Biochemist: The target is acylphosphatase, a small enzyme that hydrolyses acyl phosphates. Its sequence is: MCRAHVTVRGRVQGVAFRYFTKEKANSLGVKGWVRNLPDGRVECELEGRVDAVKSLIDFLREGPRLAKVTGLDVEWLEYSGRYNDFRIVF

The starting binder is a nanobody: EVQLVESGGGLVQPGGSLRLSCAASGGTFSTSVMGWFRQAPGKEREFVAAISPADGRTAYADSVKGRFTISADNSKNTAYLQMNSLKPEDTAVYYCAKFDADDNVDWGQGTLVTVSS

Modelled complex:
Amino acid sequence: MCRAHVTVRGRVQGVAFRYFTKEKANSLGVKGWVRNLPDGRVECELEGRVDAVKSLIDFLREGPRLAKVTGLDVEWLEYSGRYNDFRIVF
Amino acid sequence: EVQLVESGGGLVQPGGSLRLSCAASGGTFSTSVMGWFRQAPGKEREFVAAISPADGRTAYADSVKGRFTISADNSKNTAYLQMNSLKPEDTAVYYCAKFDADDNVDWGQGTLVTVSS
């Protein structure tokens, strides 16, 4: 079990990015949240099995087909156990 | 309330063509992302194509690149999927999707496309 804080740069808003992130997280059993930042980036926190979180990060690095991901920063954190679902937040 | 009405599905022979339409009402069309997804029997729904009507940017699943073309007519609030060189594996119910600025999604009812001899 692990937790990651991820920031995604590029043309990543207005391309259904958060929808596809939530769908992929649910399919992998990853908990946490995703949101748009005012500066145009997407920010998320991902918590779950290490293999599932890594798979979701790989998905985010590629991005949905309309998106153009130009950079992705990952900060690995200690598992918290506080998330029960995966949500789009604002 | 957003409503999406698909049309244009039907039975077609391999190598044939169909054009699907998705008329949107309610909400804002020009700032949305419009998409097509499909679901074959016993399979999960999969992405087919998407367009941003504001700037015309498009994206396609690898399985349909070069054969399908998504487009939009902002004056009619309608997205289209031109499907050429159809194959039996393209058989599915095709769903239109509309993603708003908050990435909420609305779905159409689906239109059946059958590609068979």

Where on the target does it sit?

Structural biologist: The site includes the target's helical residues F17, R18, Y19, F20 and E23, the loop residues R11, G14, V15, A16, R65, L66 and F90, and I88 in a strand. Numbering is sequential along each chain, with no antibody scheme applied. All structures and binding outcomes here are computed predictions, not measurements. Each round alters the best design so far, called the template, and is compared with it.

Biochemist: Round 1 is A59Y, in the binder's CDR2, where the alanine rests against the target's R65 and L66. Tell me whether it affects binding.

Structural biologist: It seems to: predicted binding weakens, so the template stays. The variant has no reliable pose, but a tyrosine may be too bulky for the space beside those two residues.

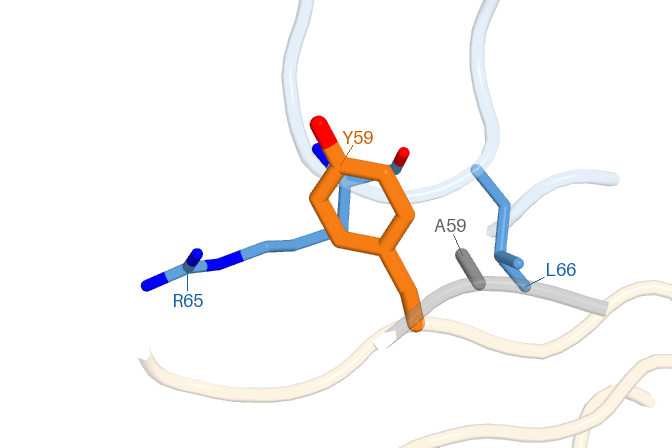
Binder change A59Y beside target R65 and L66, with the old side chain gray, the new one orange and the target's residues blue. Only one of the repeated predictions is pictured each time, with dashes for its possible hydrogen bonds; the text counts only contacts that most of the models share.

Biochemist: Round 2, A59F, replaces the same alanine against target R65 and L66. Compared with the template, has binding improved?

Structural biologist: No, predicted binding has declined, and A59 stays. The pose is again uncertain. Phenylalanine lacks tyrosine's hydroxyl, which suggests that the ring itself is the trouble.

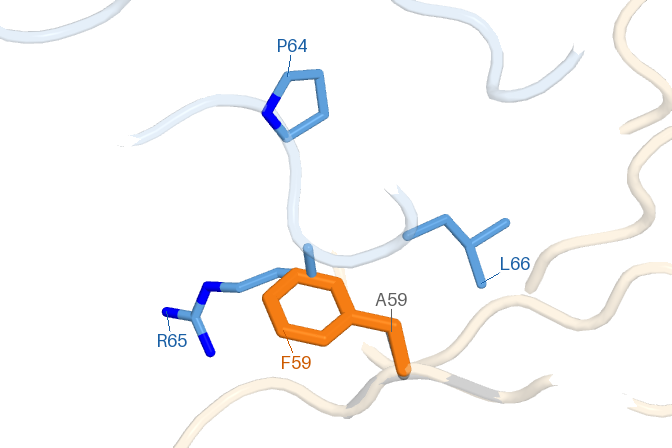
A59F overlaid on the template's pose, with target P64, R65 and L66.

Biochemist: Round 3 is S52V, at a CDR2 serine with no lasting target contact. What does it do to affinity?

Structural biologist: Raises it, by prediction, and V52 joins the template. The valine lies against target L66, while the binder's V33 loses its contact with that leucine. A branched nonpolar side chain probably covers L66 better than a small polar one.

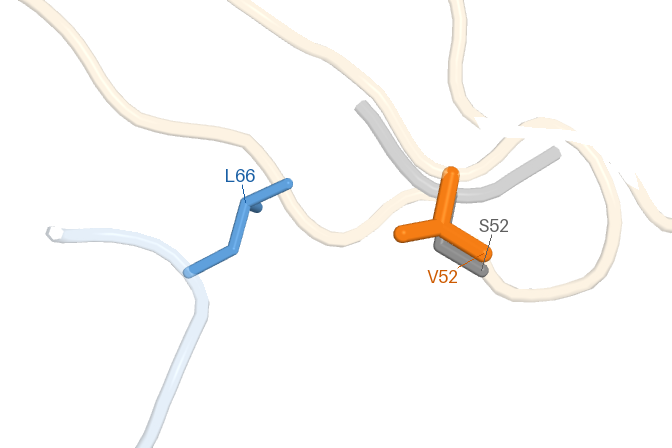
S52V beside target L66.

Biochemist: Round 4 is D103G, in CDR3. The aspartate touches target A16 and R18, hydrogen-bonds to the backbone of F17 and R18, and forms a salt bridge with R18. Does the change leave binding as it is?

Structural biologist: No, predicted binding goes down, so D103 stays. No dependable pose emerges. The carboxylate appears to suit the exposed backbone NH groups at the start of the target's helix, and glycine has no side chain to offer them.

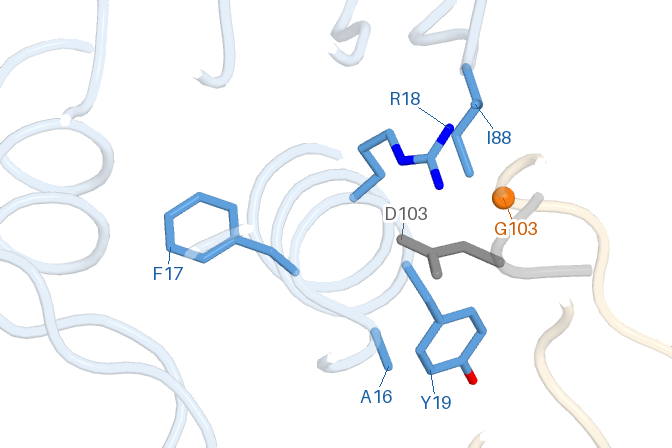
D103G with target A16, F17, R18, Y19 and I88.

Biochemist: Round 5 repeats A59Y, at the alanine touching target R65 and L66, now with V52 present. Does it make this a weaker binder?

Structural biologist: Yes, far weaker in the prediction, and it is dropped. The variant cannot be placed with confidence, and V52 apparently makes no room for the ring.

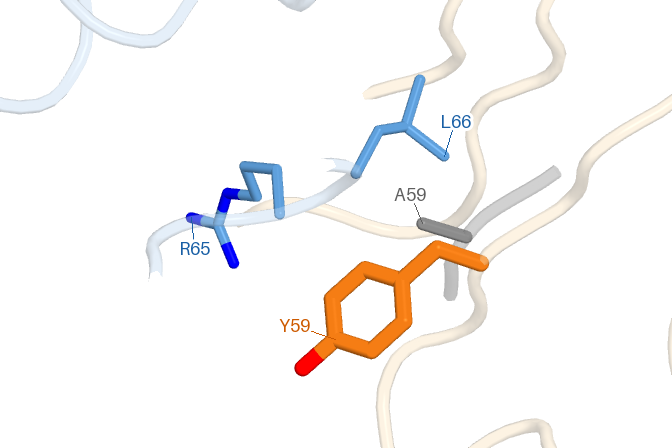
A59Y next to target R65 and L66.

Biochemist: Round 6 is D103W, replacing the aspartate that engages target A16, F17 and R18. True or false: this variant would outperform the template.

Structural biologist: False, it is predicted to underperform by a wide margin, so the template stands. There is no trustworthy pose to inspect, but tryptophan removes the charge and probably crowds the start of the helix.

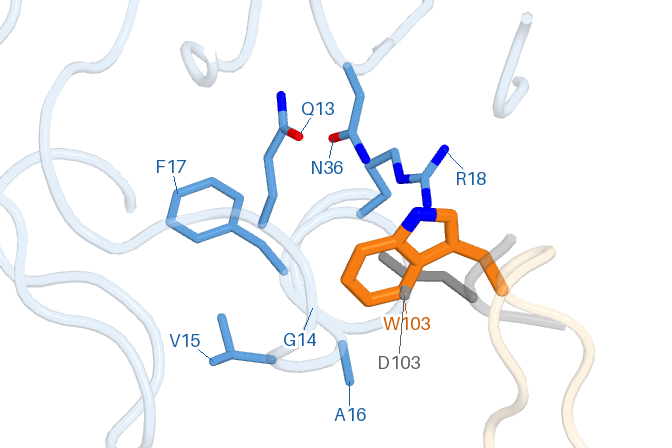
D103W overlaid on the template's pose, with target residues including V15, A16, F17 and R18.

Biochemist: Round 7 is D103M, at that same aspartate bonded to target F17 and R18. Tell me whether it affects binding.

Structural biologist: It seems to: modelled binding weakens, and D103 is kept. Methionine touches target A16, R18 and I88, without the hydrogen bonds or salt bridge. Elsewhere, binder F37 gains contact with target Y19, while binder Y60 and D62 lose their polar links to target R65. Nonpolar contact seems a poor exchange for the bonds lost.

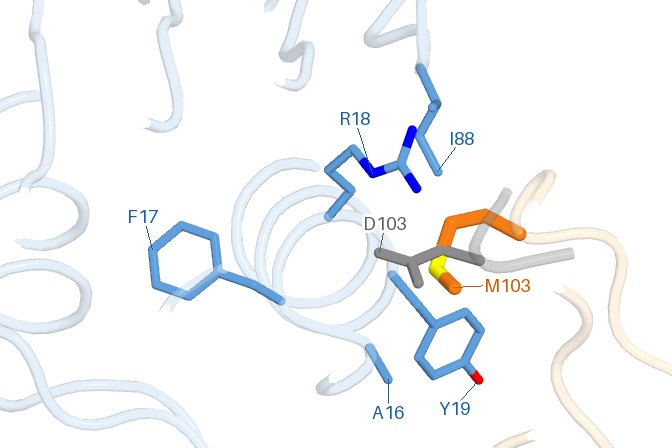
D103M with target A16, F17, R18, Y19 and I88.

Biochemist: Round 8 pairs V52N with A101E. V52 lies against target L66, and A101, in CDR3, hydrogen-bonds through its backbone to target R18. Has binding improved over the template?

Structural biologist: No, predicted binding has declined, and neither change is kept. The pose is unresolved. Asparagine may suit the leucine less well than valine does, but its effect cannot be separated from the glutamate's.

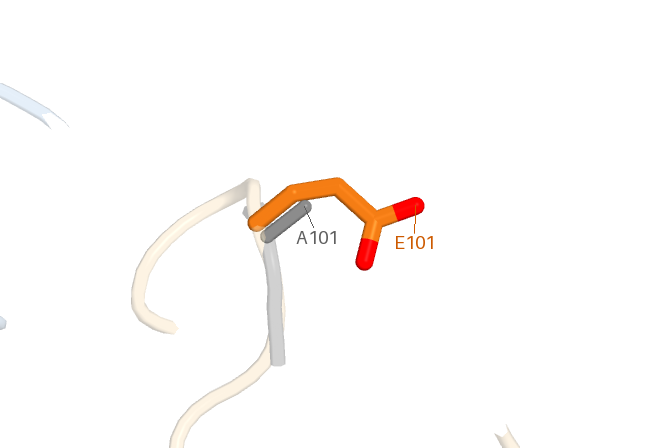
A101E, with no target residue near enough to be drawn.

Biochemist: Round 9 is R57T, in CDR2. This arginine touches target R11, placing two positive charges close together. What does the change do to affinity?

Structural biologist: Raises it, as computed, and T57 enters the template. Threonine keeps the contact with R11 and adds a hydrogen bond, and the binder's D55 now forms a salt bridge with R11. Removing the like charge probably relieves repulsion and lets R11 settle beside the aspartate.

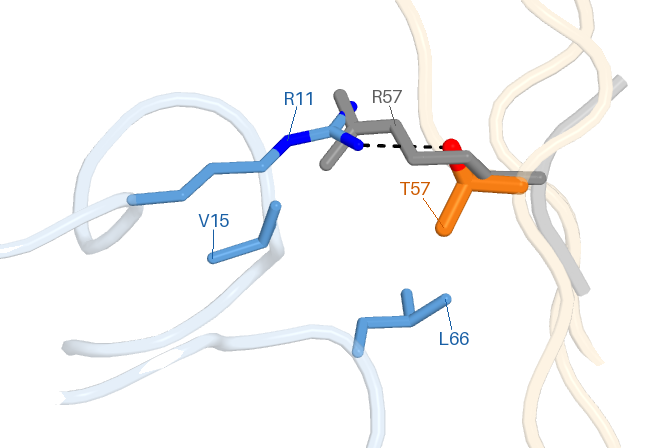
R57T with target R11, V15 and L66.

Biochemist: Round 10 is N104L, at a CDR3 asparagine with no consistent target contact. Does it leave binding unchanged?

Structural biologist: No, predicted binding goes down, and the template stays. Leucine reaches target Y19, and binder D102 leaves target F90 to bond with the backbone of V15 and A16. Binder D103 no longer rests against target A16, nor binder T57 against target R11. These shifts may cost more than the new contacts return.

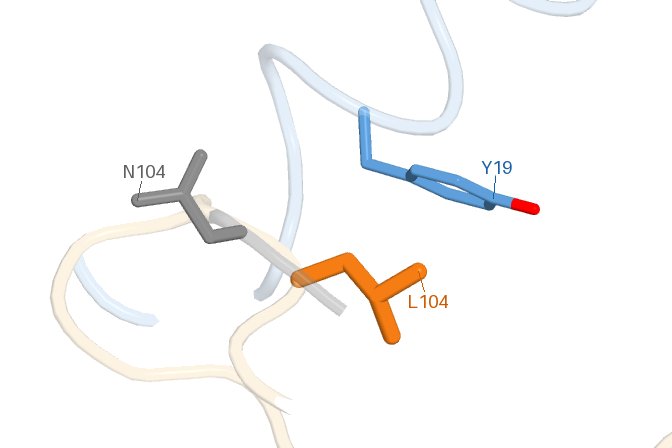
N104L beside target Y19.

Biochemist: Round 11 combines A59L and D102I. A59 touches target R65 and L66, and D102, in CDR3, touches target F90. Does the pair make this a weaker binder?

Structural biologist: Yes, much weaker by prediction, and both are discarded. No convincing pose is found. Crowding at position 59 would fit the results for the aromatic residues there, though neither change is tested alone.

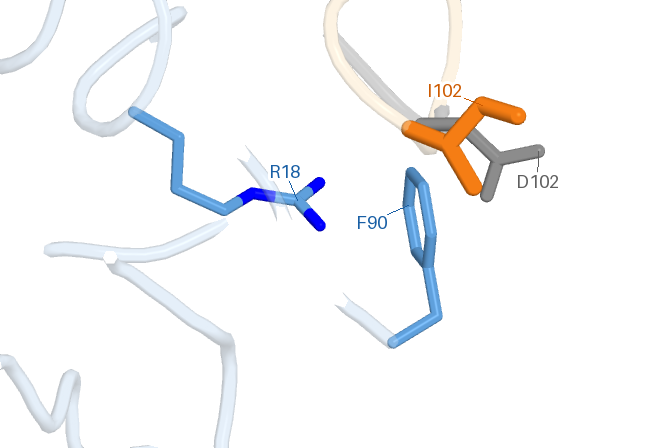
D102I overlaid on the template's pose, with target R18 and F90.

Biochemist: Round 12 is P53V, at a CDR2 proline that makes no stable contact with the target. True or false: it would outperform the template.

Structural biologist: True, it is predicted to, and V53 is carried forward. Valine makes no stable contact either, so the contacts don't explain the gain. Replacing proline might let the loop take a more favorable shape.

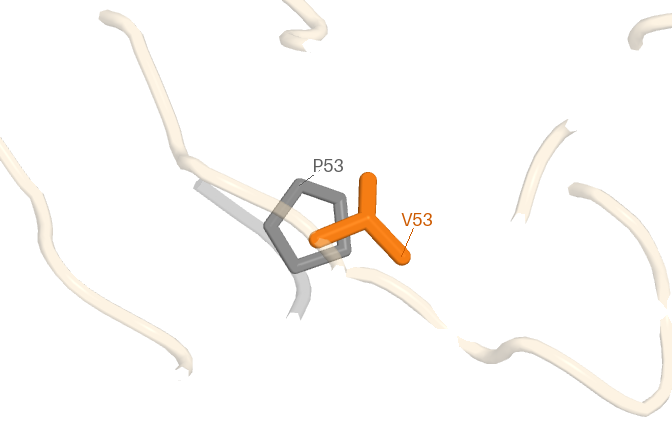
P53V, with no target residue close enough to show.

Biochemist: Round 13 returns to N104L, now with V53 present. The asparagine still has no regular partner on the target. Has binding improved over the template?

Structural biologist: Yes, predicted binding has improved, and L104 is adopted. This time the leucine only grazes target I88, and its neighbors keep their contacts. So faint a touch explains little. The template differs from that of round 10 only by P53V, so the effect appears to depend on context.

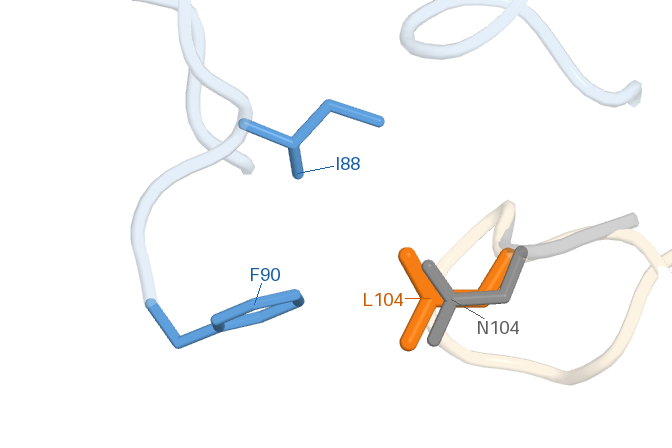
N104L with target I88 and F90.

Biochemist: Round 14 is D103K. The aspartate still holds the backbone of target F17 and R18 and pairs with R18's charge. What does lysine do to affinity?

Structural biologist: Lowers it sharply in the prediction, so D103 stays. Lysine touches only target F90. Binder D102 moves from F90 to the backbone of target A16 and F17, and binder V105 loses target Y19. A positive charge probably suits neither R18 nor the start of the helix, and D102 seems an inadequate stand-in.

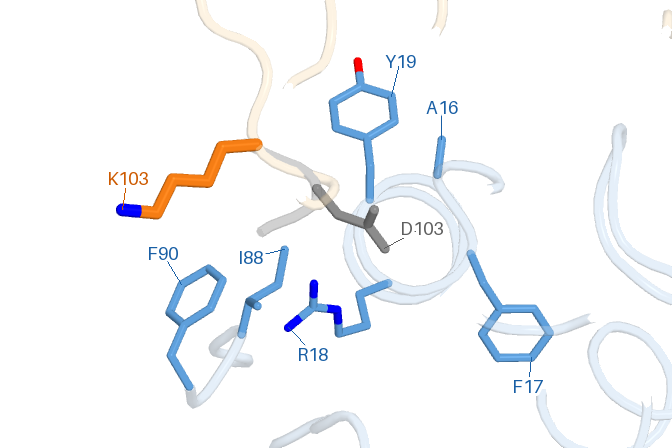
D103K with target A16, F17, R18, Y19, I88 and F90.

Biochemist: Round 15 is V52S, restoring serine where valine lies against target L66. Does it leave binding unchanged?

Structural biologist: No, computed binding goes down a long way, and V52 is retained. Serine only brushes target R11 and L66, although binder V33 regains contact with L66. This mirrors round 3 and supports the idea that L66 favors a nonpolar partner here.

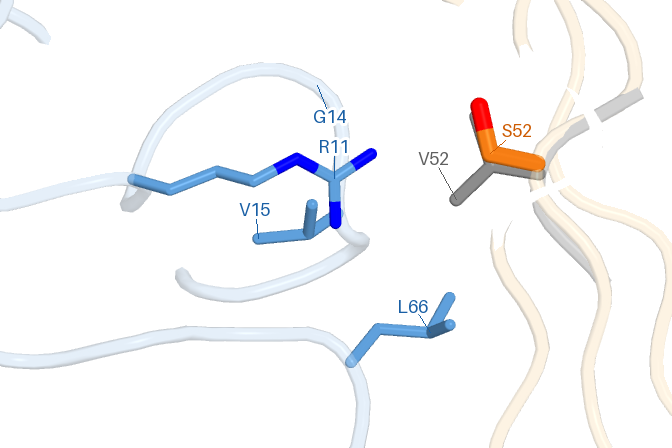
V52S with target R11, G14, V15 and L66.

Biochemist: Round 16 is D103E, at the aspartate engaging target A16, F17 and R18. Does it make this a weaker binder?

Structural biologist: Yes, it is predicted to be far weaker, and the template stands. Glutamate ends up against target F90, as lysine does, with the same shift of binder D102 and the same lost contact at binder V105. Charge alone appears insufficient: one extra methylene probably spoils the hydrogen-bond geometry.

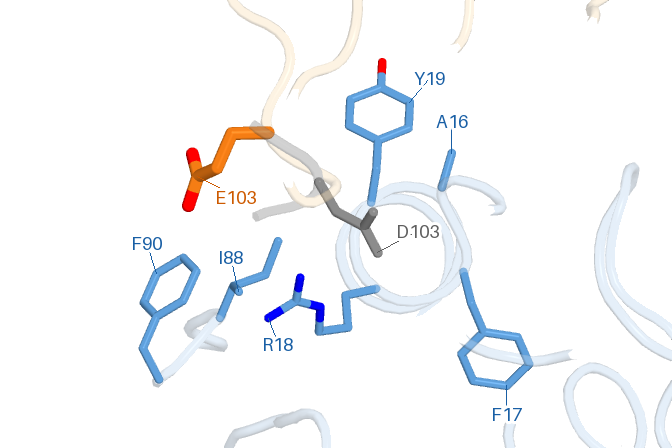
D103E with target A16, F17, R18, Y19, I88 and F90.

Biochemist: Round 17 is D103Y, again replacing the aspartate bonded to target F17 and R18. True or false: it would outperform the template.

Structural biologist: False, it is expected to underperform badly, and D103 remains. Tyrosine lies against target I88 and F90. Once more, binder D102 moves to the target's backbone and binder V105 leaves target Y19. The ring's contacts apparently cannot replace the aspartate's polar network.

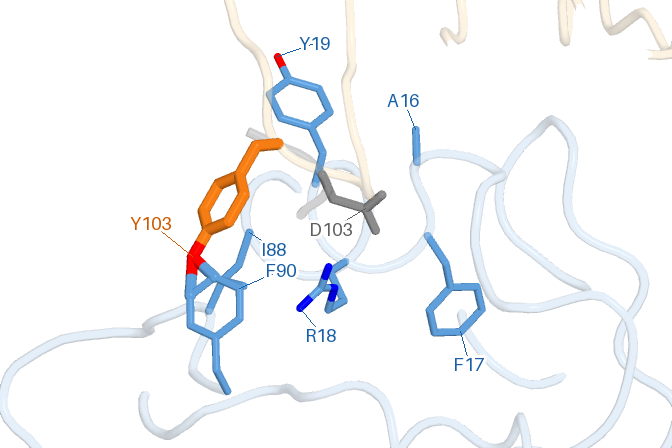
D103Y with target A16, F17, R18, Y19, I88 and F90.

Biochemist: Round 18 combines D102Y and V105P in CDR3. D102 touches target F90, and V105 touches target Y19. What does the pair do to affinity?

Structural biologist: Raises it, by prediction, and both are kept. Y102 rests on F90 and P105 on Y19, and binder F37 also gains contact with Y19. Tyrosine may be a better partner for the phenylalanine ring, and proline may stiffen the loop, but neither can be credited separately.

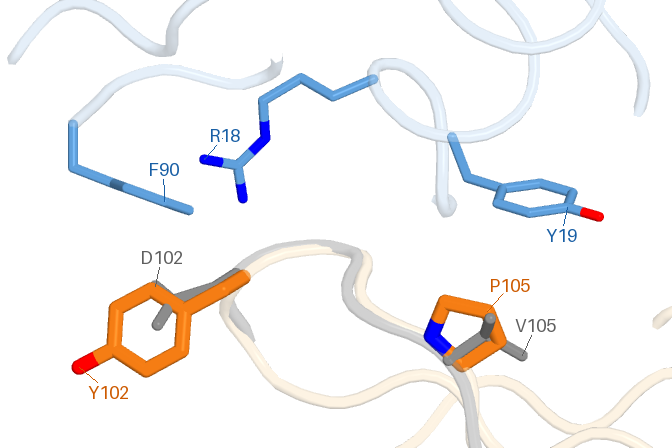
D102Y and V105P with target R18, Y19 and F90.

Biochemist: Which design comes out best overall?

Structural biologist: The one carrying S52V, P53V, R57T, D102Y, N104L and V105P. It is predicted to bind far better than the starting nanobody, and its interface is modelled with confidence. Its sequence is: EVQLVESGGGLVQPGGSLRLSCAASGGTFSTSVMGWFRQAPGKEREFVAAIVVADGTTAYADSVKGRFTISADNSKNTAYLQMNSLKPEDTAVYYCAKFDAYDLPDWGQGTLVTVSS

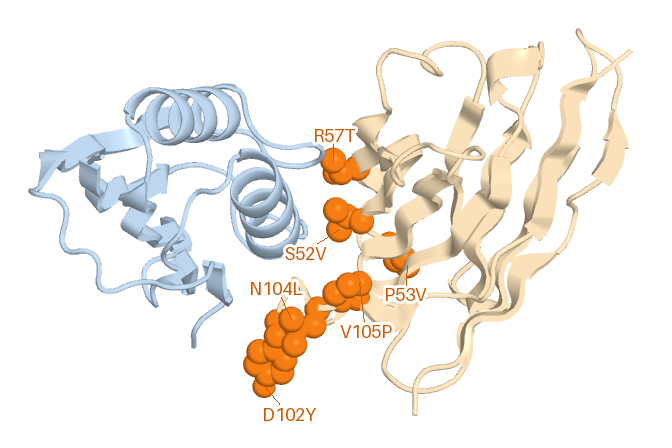
The whole final complex, with the target pale blue, the binder pale orange and the side chains that differ from the start as orange spheres.

Biochemist: So what does this target want from a binder?

Structural biologist: Most clearly, the predictions favor aspartate at binder position 103, where a short acidic side chain can bond to the backbone of target F17 and R18 and pair with R18's charge. Every replacement tried fares worse, even glutamate.

Around target L66, they favor compact nonpolar side chains: valine at binder position 52 and alanine at 59, alongside the binder's V33 and A50. Facing target R11, they favor a neutral hydrogen-bonding threonine at 57, with binder D55 supplying the opposite charge.

The target's aromatic residues are met largely by rings. Binder F37, F99 and P105 cover target Y19, binder F37 and F47 meet target F20, and binder Y102 meets target F90, though Y102 and P105 are supported only as a pair. In the final model, the binder's framework R45 also bonds to target Y19 and E23, a contribution no round tests. Valine at 53 is favored without clear contacts, and leucine at 104 only once V53 is present.

The predictions argue against a bulky ring at 59, serine at 52, arginine at 57 beside the target's own arginine, and giving up the polar bonds of D103 for extra nonpolar contact.